A minibinder against the bacterial nitrogen regulatory protein P-II

The binder covers a patch of P-II made of one helix, the neighbouring strands and several loops. It is a mixed surface, with alanines, isoleucines and aromatic rings lying among charged side chains.

Target sequence: MTQLYRKKRIEIIVEAARARAIIEMIEAVGAKGYTIVPNVSGKGNRGIRDEAHLSDVFRNVMIIVVAAEEIVRRIVEQSQPLLENYAGIVVVSDVEVIRDEHF

Starting binder, 92 residues: SRKQAQKLFEYTISNRGYQDVYSYLVKEGISEKNPKLVEFKKLLEKNEKLIKKMENGEGDFGELADQMDESFDKLEALFKELMKEVAEIRAQ

This is the structural model for those sequences.
Amino acid sequence: MTQLYRKKRIEIIVEAARARAIIEMIEAVGAKGYTIVPNVSGKGNRGIRDEAHLSDVFRNVMIIVVAAEEIVRRIVEQSQPLLENYAGIVVVSDVEVIRDEHF
Amino acid sequence: SRKQAQKLFEYTISNRGYQDVYSYLVKEGISEKNPKLVEFKKLLEKNEKLIKKMENGEGDFGELADQMDESFDKLEALFKELMKEVAEIRAQ
């Protein structure tokens, strides 16, 4: 029987120019890894009204981290100043993983 | 190596992001002859050459990566200054 472990999953959708800053912060917080999904686009999910014209011009990426709750909390906290005045979406969800030591 | 390939991929993404910033700044009214924007464009062109060298396995990856990191720090600083100029244009 495979044992499952509870973790948090954080997804950050951000313009590509901001990706390096977010990744550096994620590494500095101590996350063991991250995934980048390049060329993120969609219909109706980029309409952050206060940044709408910026979102239309900029190519976006999604950065995914699965980690312990305390690591994800730090990522949430430290992402706020990096995303201030920019279009950005941060989503956190509860997940279960099959290999605890990778996260 | 796989670690180097991942880093190169991330550099490619970041440089594409700053290409978008360049296009945005011009669209918002910054002159292409503005000294800060000229330097910005030169850094983008340098980064493309560095990325090409990394792709081809030319030179020392660590030295090229250091140059890339330095270049992105400069691009971020120039972006912040140029955004102040965009704000001035919008206020007029």
């Amino acid at each position: 029987m495979t044992q499952l472990y509870r973790k948090k999953r954080i997804e950050i959708i951000v313009e590509a120019a901001r990706a390096r800053a977010i990744i550096e912060m994620i590494e500095a917080v101590g996350a063991k890894g991250y995934t980048i999904v390049p060329n993120v686009s969609g219909k109706g999910n980029r309409g952050i009204r206060d940044e709408a014209h910026l979102s239309d011009v900029f190519r976006n990426v999604m950065i995914i981290v699965v980690a312990a709750e305390e690591i994800v909390r730090r990522i949430v906290e430290q992402s706020q100043p990096l995303l201030e005045n920019y279009a950005g979406i941060v989503v956190v969800s509860d997940v279960e993983v099959i290999r605890d030591e990778h996260f | 190596s796989r670690k180097q390939a991942q880093k190169l991929f991330e550099y490619t993404i970041s440089n594409r992001g700053y290409q978008d910033v360049y296009s945005y700044l011009v669209k918002e009214g910054i002159s292409e002859k503005n000294p800060k924007l000229v330097e910005f464009k030169k850094l983008l062109e340098k980064n493309e050459k560095l990325i090409k060298k990394m792709e081809n396995g030319e030179g020392d990856f660590g030295e090229l990566a250091d140059q890339m990191d330095e270049s992105f720090d400069k691009l971020e600083a120039l972006f912040k200054e140029l955004m102040k100029e965009v704000a001035e244009i919008r206020a007029q």

All the structures and outcomes described here come from computation, and none has been measured in an experiment.

The binder engages through its first and third helices. Helix 1 runs across target I23, Y34 and I36, over A16 and A17, and on to the loop carrying F58 and R59. Helix 3 meets target R18, R20 and Y86. Each variant is built on and compared with the baseline, the best design so far, which at first is the starting binder.

1. Y18S, in helix 1, scores far below the baseline. The tyrosine rests against target A17, and with serine in its place the model cannot position the binder reliably. Serine is probably too short to cover that alanine, so Y18 stays.

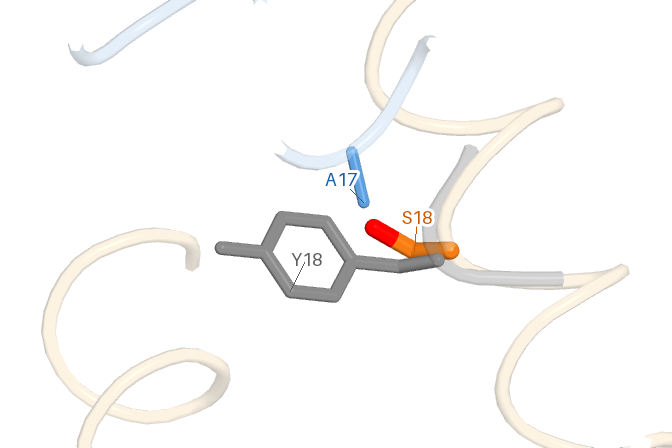
Y18S overlaid on the baseline pose beside target A17, with the old side chain in gray, the new one in orange and the target in blue. The close-ups each come from a single predicted structure, whose polar contacts are dashed; the text counts only contacts that most of the models share.

2. G17V and Y18V together make the binder far less likely to bind, by the model. In the baseline, G17 just grazes target A16 and A17 while Y18 lies against A17. The variant has no dependable pose. It adds bulk at one helix 1 position and removes it at the next, and this result alone cannot apportion the damage.

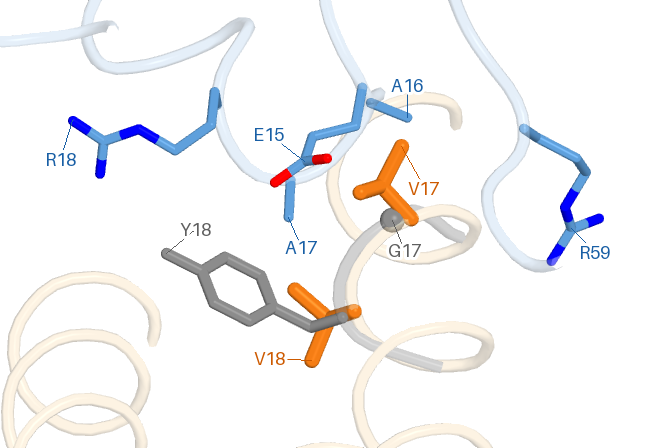
G17V and Y18V on the baseline pose, with target E15, A16, A17, R18 and R59.

3. With D20Q and R90V, predicted affinity falls steeply. Binder D20, in helix 1, touches target F58 and holds R59 by both a salt bridge and a hydrogen bond to its backbone, whereas R90, in helix 3, makes no lasting contact. No trustworthy complex emerges. Losing the charge of D20 is the likelier cause, although the two mutations are not separated.

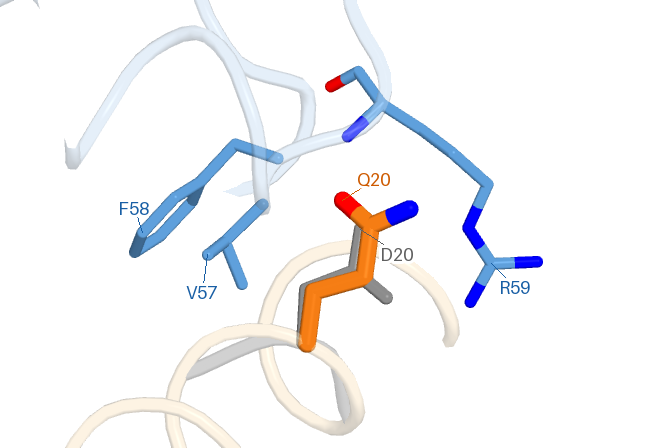
D20Q superposed on the baseline complex near target V57, F58 and R59.

4. G17V alone is predicted to bind far more weakly. Even with Y18 retained, the model finds no convincing placement. The glycine presumably lets helix 1 pass close to target A16 and A17, leaving no room for a branched side chain.

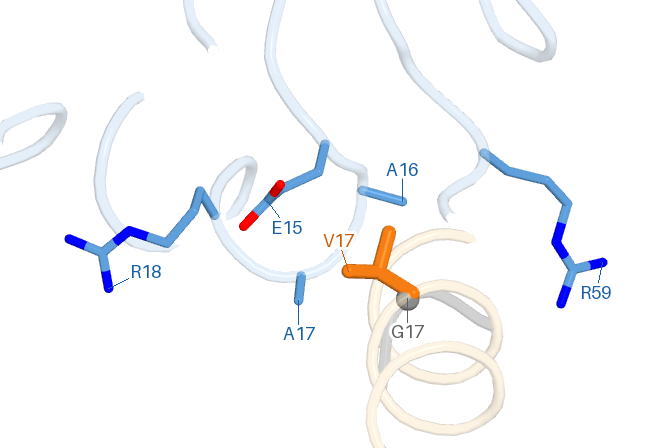
G17V on the baseline pose, among target E15, A16, A17, R18 and R59.

5. Q6Y, early in helix 1, also scores far below the baseline. The glutamine only brushes target Y34 and I36, yet the tyrosine variant cannot be placed with any certainty. A large ring might crowd this edge of the site, but such light contacts do not explain so large a loss.

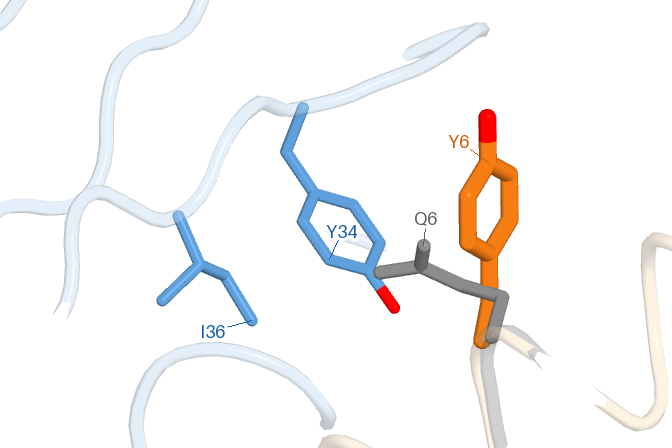
Q6Y overlaid on the baseline complex next to target Y34 and I36.

6. E10N leaves predicted affinity essentially unchanged. The helix 1 glutamate lies against target I23, Y34 and I36 and hydrogen bonds to Y34; asparagine keeps that bond and the I23 contact. Binder S14 gains a hydrogen bond to the backbone of target A16, while binder F9 loses contact with target P38. The negative charge appears dispensable here, but the baseline keeps E10.

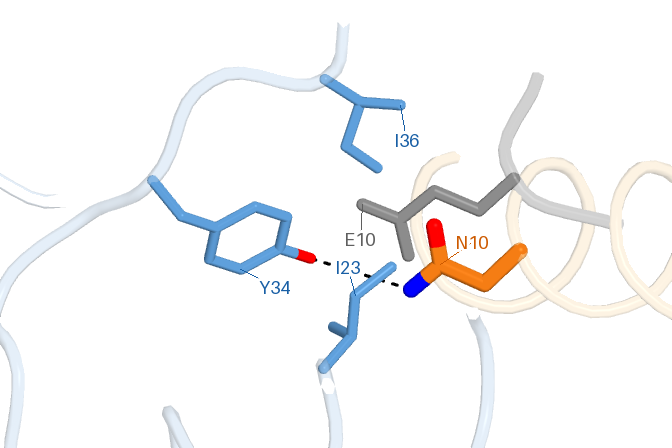
E10N with target I23, Y34 and I36.

7. E10L is predicted to bind more tightly and becomes the baseline. Leucine sits against target I23 and gives up the hydrogen bond to Y34. Binder S14 gains the bond to the A16 backbone and binder F79 reaches target N85, while the salt bridge from binder D73 to target R20 is lost. A nonpolar side chain plausibly suits I23 better than an acid or an amide. The S14 bond is unlikely to be the whole explanation, since it also appears with E10N.

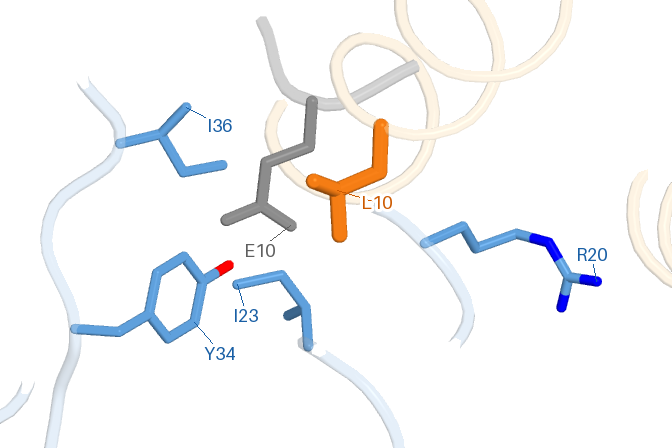
E10L beside target R20, I23, Y34 and I36.

8. The modelled interface deteriorates with S14M, in helix 1. Serine hydrogen bonds to the target backbone at A16 and R20, whereas methionine simply leans on R20. Binder Q6, L10 and D20 pick up contacts, but Y11 and I13 lose theirs with target R20 and A16, and binder R16 loses its backbone hydrogen bond to target R59. The longer side chain seems to shift the helix as well as removing a useful hydroxyl.

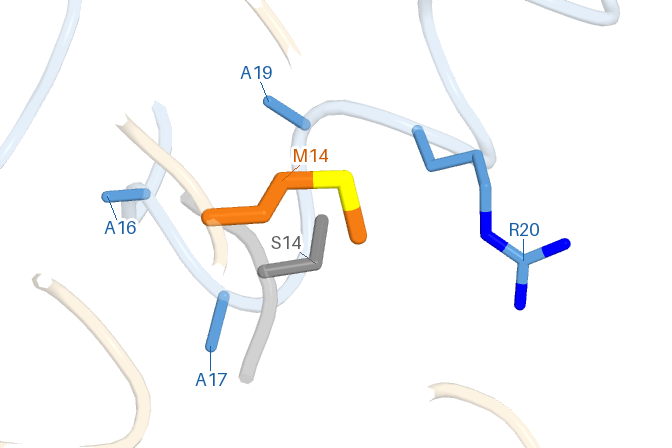
S14M with target A16, A17, A19 and R20.

9. F72E, in helix 3, lowers predicted affinity. The phenyl ring lies against target R20, and glutamate replaces that contact with a salt bridge. Binder Q6 gains a hydrogen bond to target Y34, but S14 loses its bonds to the target backbone and F79 leaves target N85. Arginine offers a flat guanidinium group and an aliphatic stem as well as a charge, and covering it with a ring appears more valuable here than adding another acid.

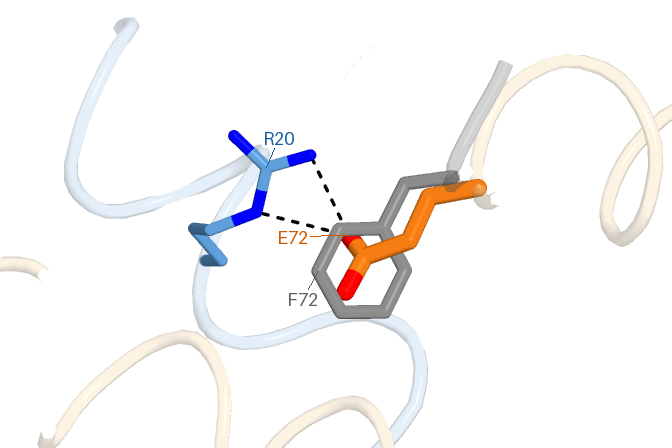
F72E next to target R20.

10. K80Y scores below the baseline. Lysine and tyrosine both make only glancing contact with target N85 from this helix 3 position, so the contacts do not account for the difference.

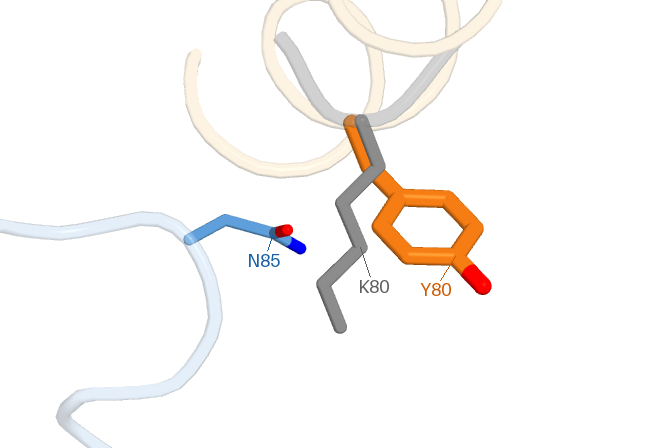
K80Y near target N85.

11. E76Y is predicted to bind more weakly. The helix 3 glutamate forms a salt bridge with target R18, while tyrosine lies against R18 and Y86 and hydrogen bonds to N85. Binder V21 gains packing with target F58, but Y18 loses a hydrogen bond to target Y86 and F79 loses contact with N85. The new interactions apparently do not repay the loss of the charge pair and the disturbance nearby.

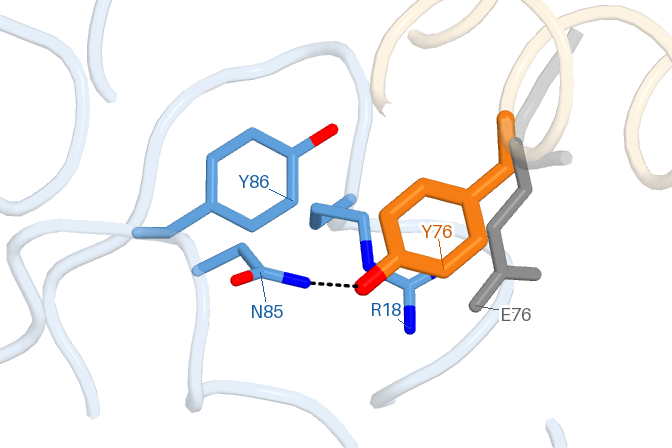
E76Y among target R18, N85 and Y86.

12. With E76L, predicted affinity falls sharply. Leucine cannot form the salt bridge to target R18, and the model yields no reliable complex to inspect. Both uncharged replacements fare poorly, which suggests that the acid matters in this baseline. Tyrosine may lose less because it supplies other contacts.

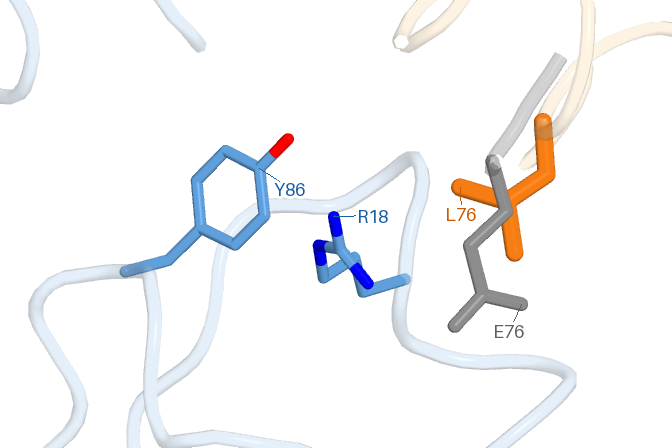
E76L beside target R18 and Y86.

13. L10Y and V21I, both in helix 1, improve the modelled interface and are carried forward together. Where leucine meets target I23, tyrosine spreads across R20, I23 and E24 and hydrogen bonds to E24. I21 remains a light contact, skimming target E15 and Y86 in addition to A17 and F58. Binder I13 now reaches target A19, S14 adds a bond to the A17 backbone, and D73 regains its salt bridge to R20. The tyrosine makes the more obvious new interactions, but neither mutation is tested alone, so the gain belongs to the pair.

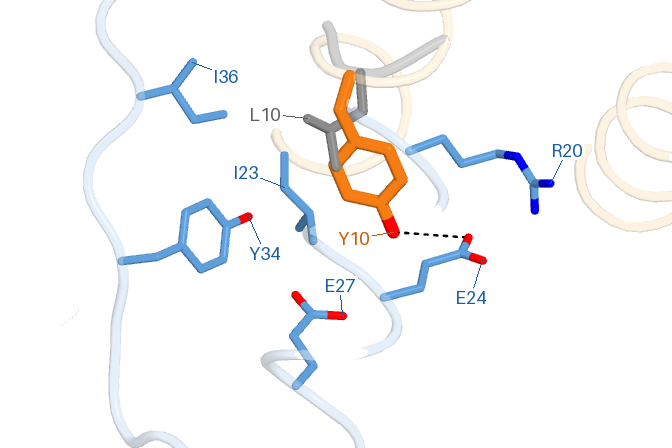
L10Y with target R20, I23, E24, E27, Y34 and I36.

14. Q6L with D20N is far less likely to bind, by the model. Q6 scarcely contacts target Y34, while D20 lies against F58 and engages both the charge and the backbone of R59. The variant has no credible pose. Asparagine is nearly the shape of aspartate but neutral, which again points to the salt bridge. Position 6 is also sensitive, however, as Q6Y shows, so either mutation could be responsible.

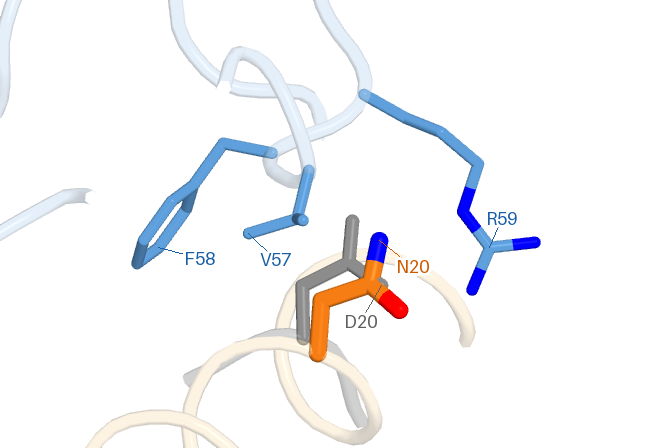
D20N on the baseline pose, near target V57, F58 and R59.

15. S14M, now in the baseline carrying Y10 and I21, scores far below it. Here the serine nestles against target A17 and hydrogen bonds to the backbone at A16, A17 and R20. With methionine, the model no longer settles on a binding mode. The penalty is larger than in variant 8, perhaps because a more closely seated helix has less room to adjust.

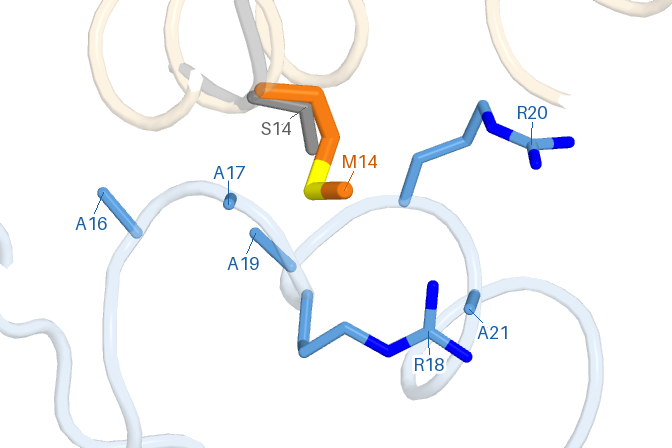
S14M superposed on the baseline complex, with target residues A16 through A21.

16. Predicted affinity rises with F79E, which joins the baseline. The helix 3 phenylalanine rests on target Y86, whereas glutamate forms salt bridges with R18 and R49. Binder Y24 gains contact with target I48, and I13 loses A19. Binder R16 no longer presses against target R59, which also separates two positive charges. The arginines paired with E79 seem to outweigh both the lost ring contact and the nearby negative charge of target E15.

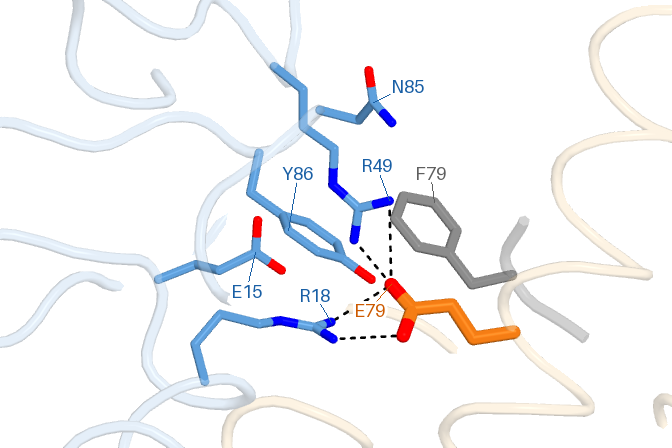
F79E among target E15, R18, R49, N85 and Y86.

17. D69Y, in helix 3, is predicted to bind more weakly. Aspartate forms a salt bridge with target R20, although it sits close to the like charge of E24. Tyrosine contacts both residues and hydrogen bonds to E24, while binder Y10 loses its own bond to that glutamate. The variant thus appears to surrender a salt bridge merely to exchange one hydrogen bond for another, and D69 stays.

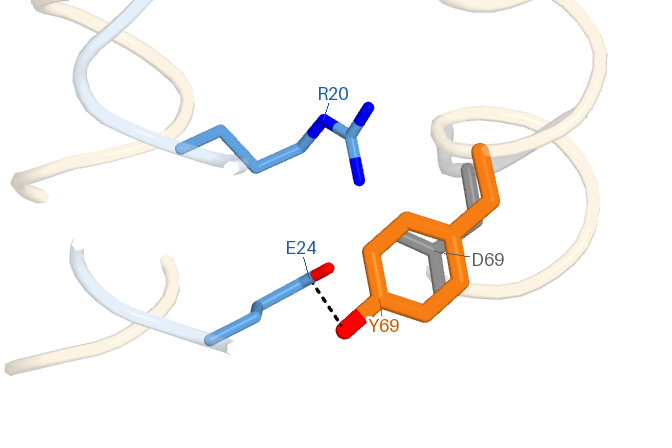
D69Y beside target R20 and E24.

The best design overall is variant 16, which scores far above the start and has a confidently predicted interface. Relative to the starting binder, it carries E10Y, V21I and F79E.

Final sequence: SRKQAQKLFYYTISNRGYQDIYSYLVKEGISEKNPKLVEFKKLLEKNEKLIKKMENGEGDFGELADQMDESFDKLEALEKELMKEVAEIRAQ

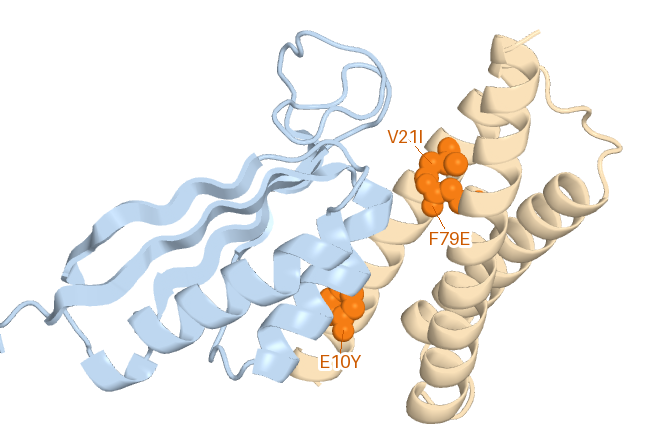
The whole final complex, with the target in pale blue, the binder in pale orange and the side chains of Y10, I21 and E79 as orange spheres.

Along helix 1, the predictions favor a close fit over target A16 and A17: serine at binder position 14 to bond with the backbone, glycine at 17 and tyrosine at 18. At position 10 they prefer a side chain with nonpolar surface for target I23, with tyrosine also reaching E24. In the best design that tyrosine comes with I21, which joins binder Y24 against target F58. Aspartate at 20 pairs with target R59 and looks worth keeping, although it is only ever replaced alongside another mutation.

Along helix 3, they favor acids facing the target's arginines, with D69 and D73 at R20 and E79 between R18 and R49, while position 72 does better as a ring covering R20. E76 is preferred to tyrosine or leucine, although its salt bridge is not among the final contacts. The changes to avoid, by the model, are added bulk at 14 or 17, a small residue at 18, an acid at 72, and tyrosine at 6, 69, 76 or 80, even where the ring makes extra contacts.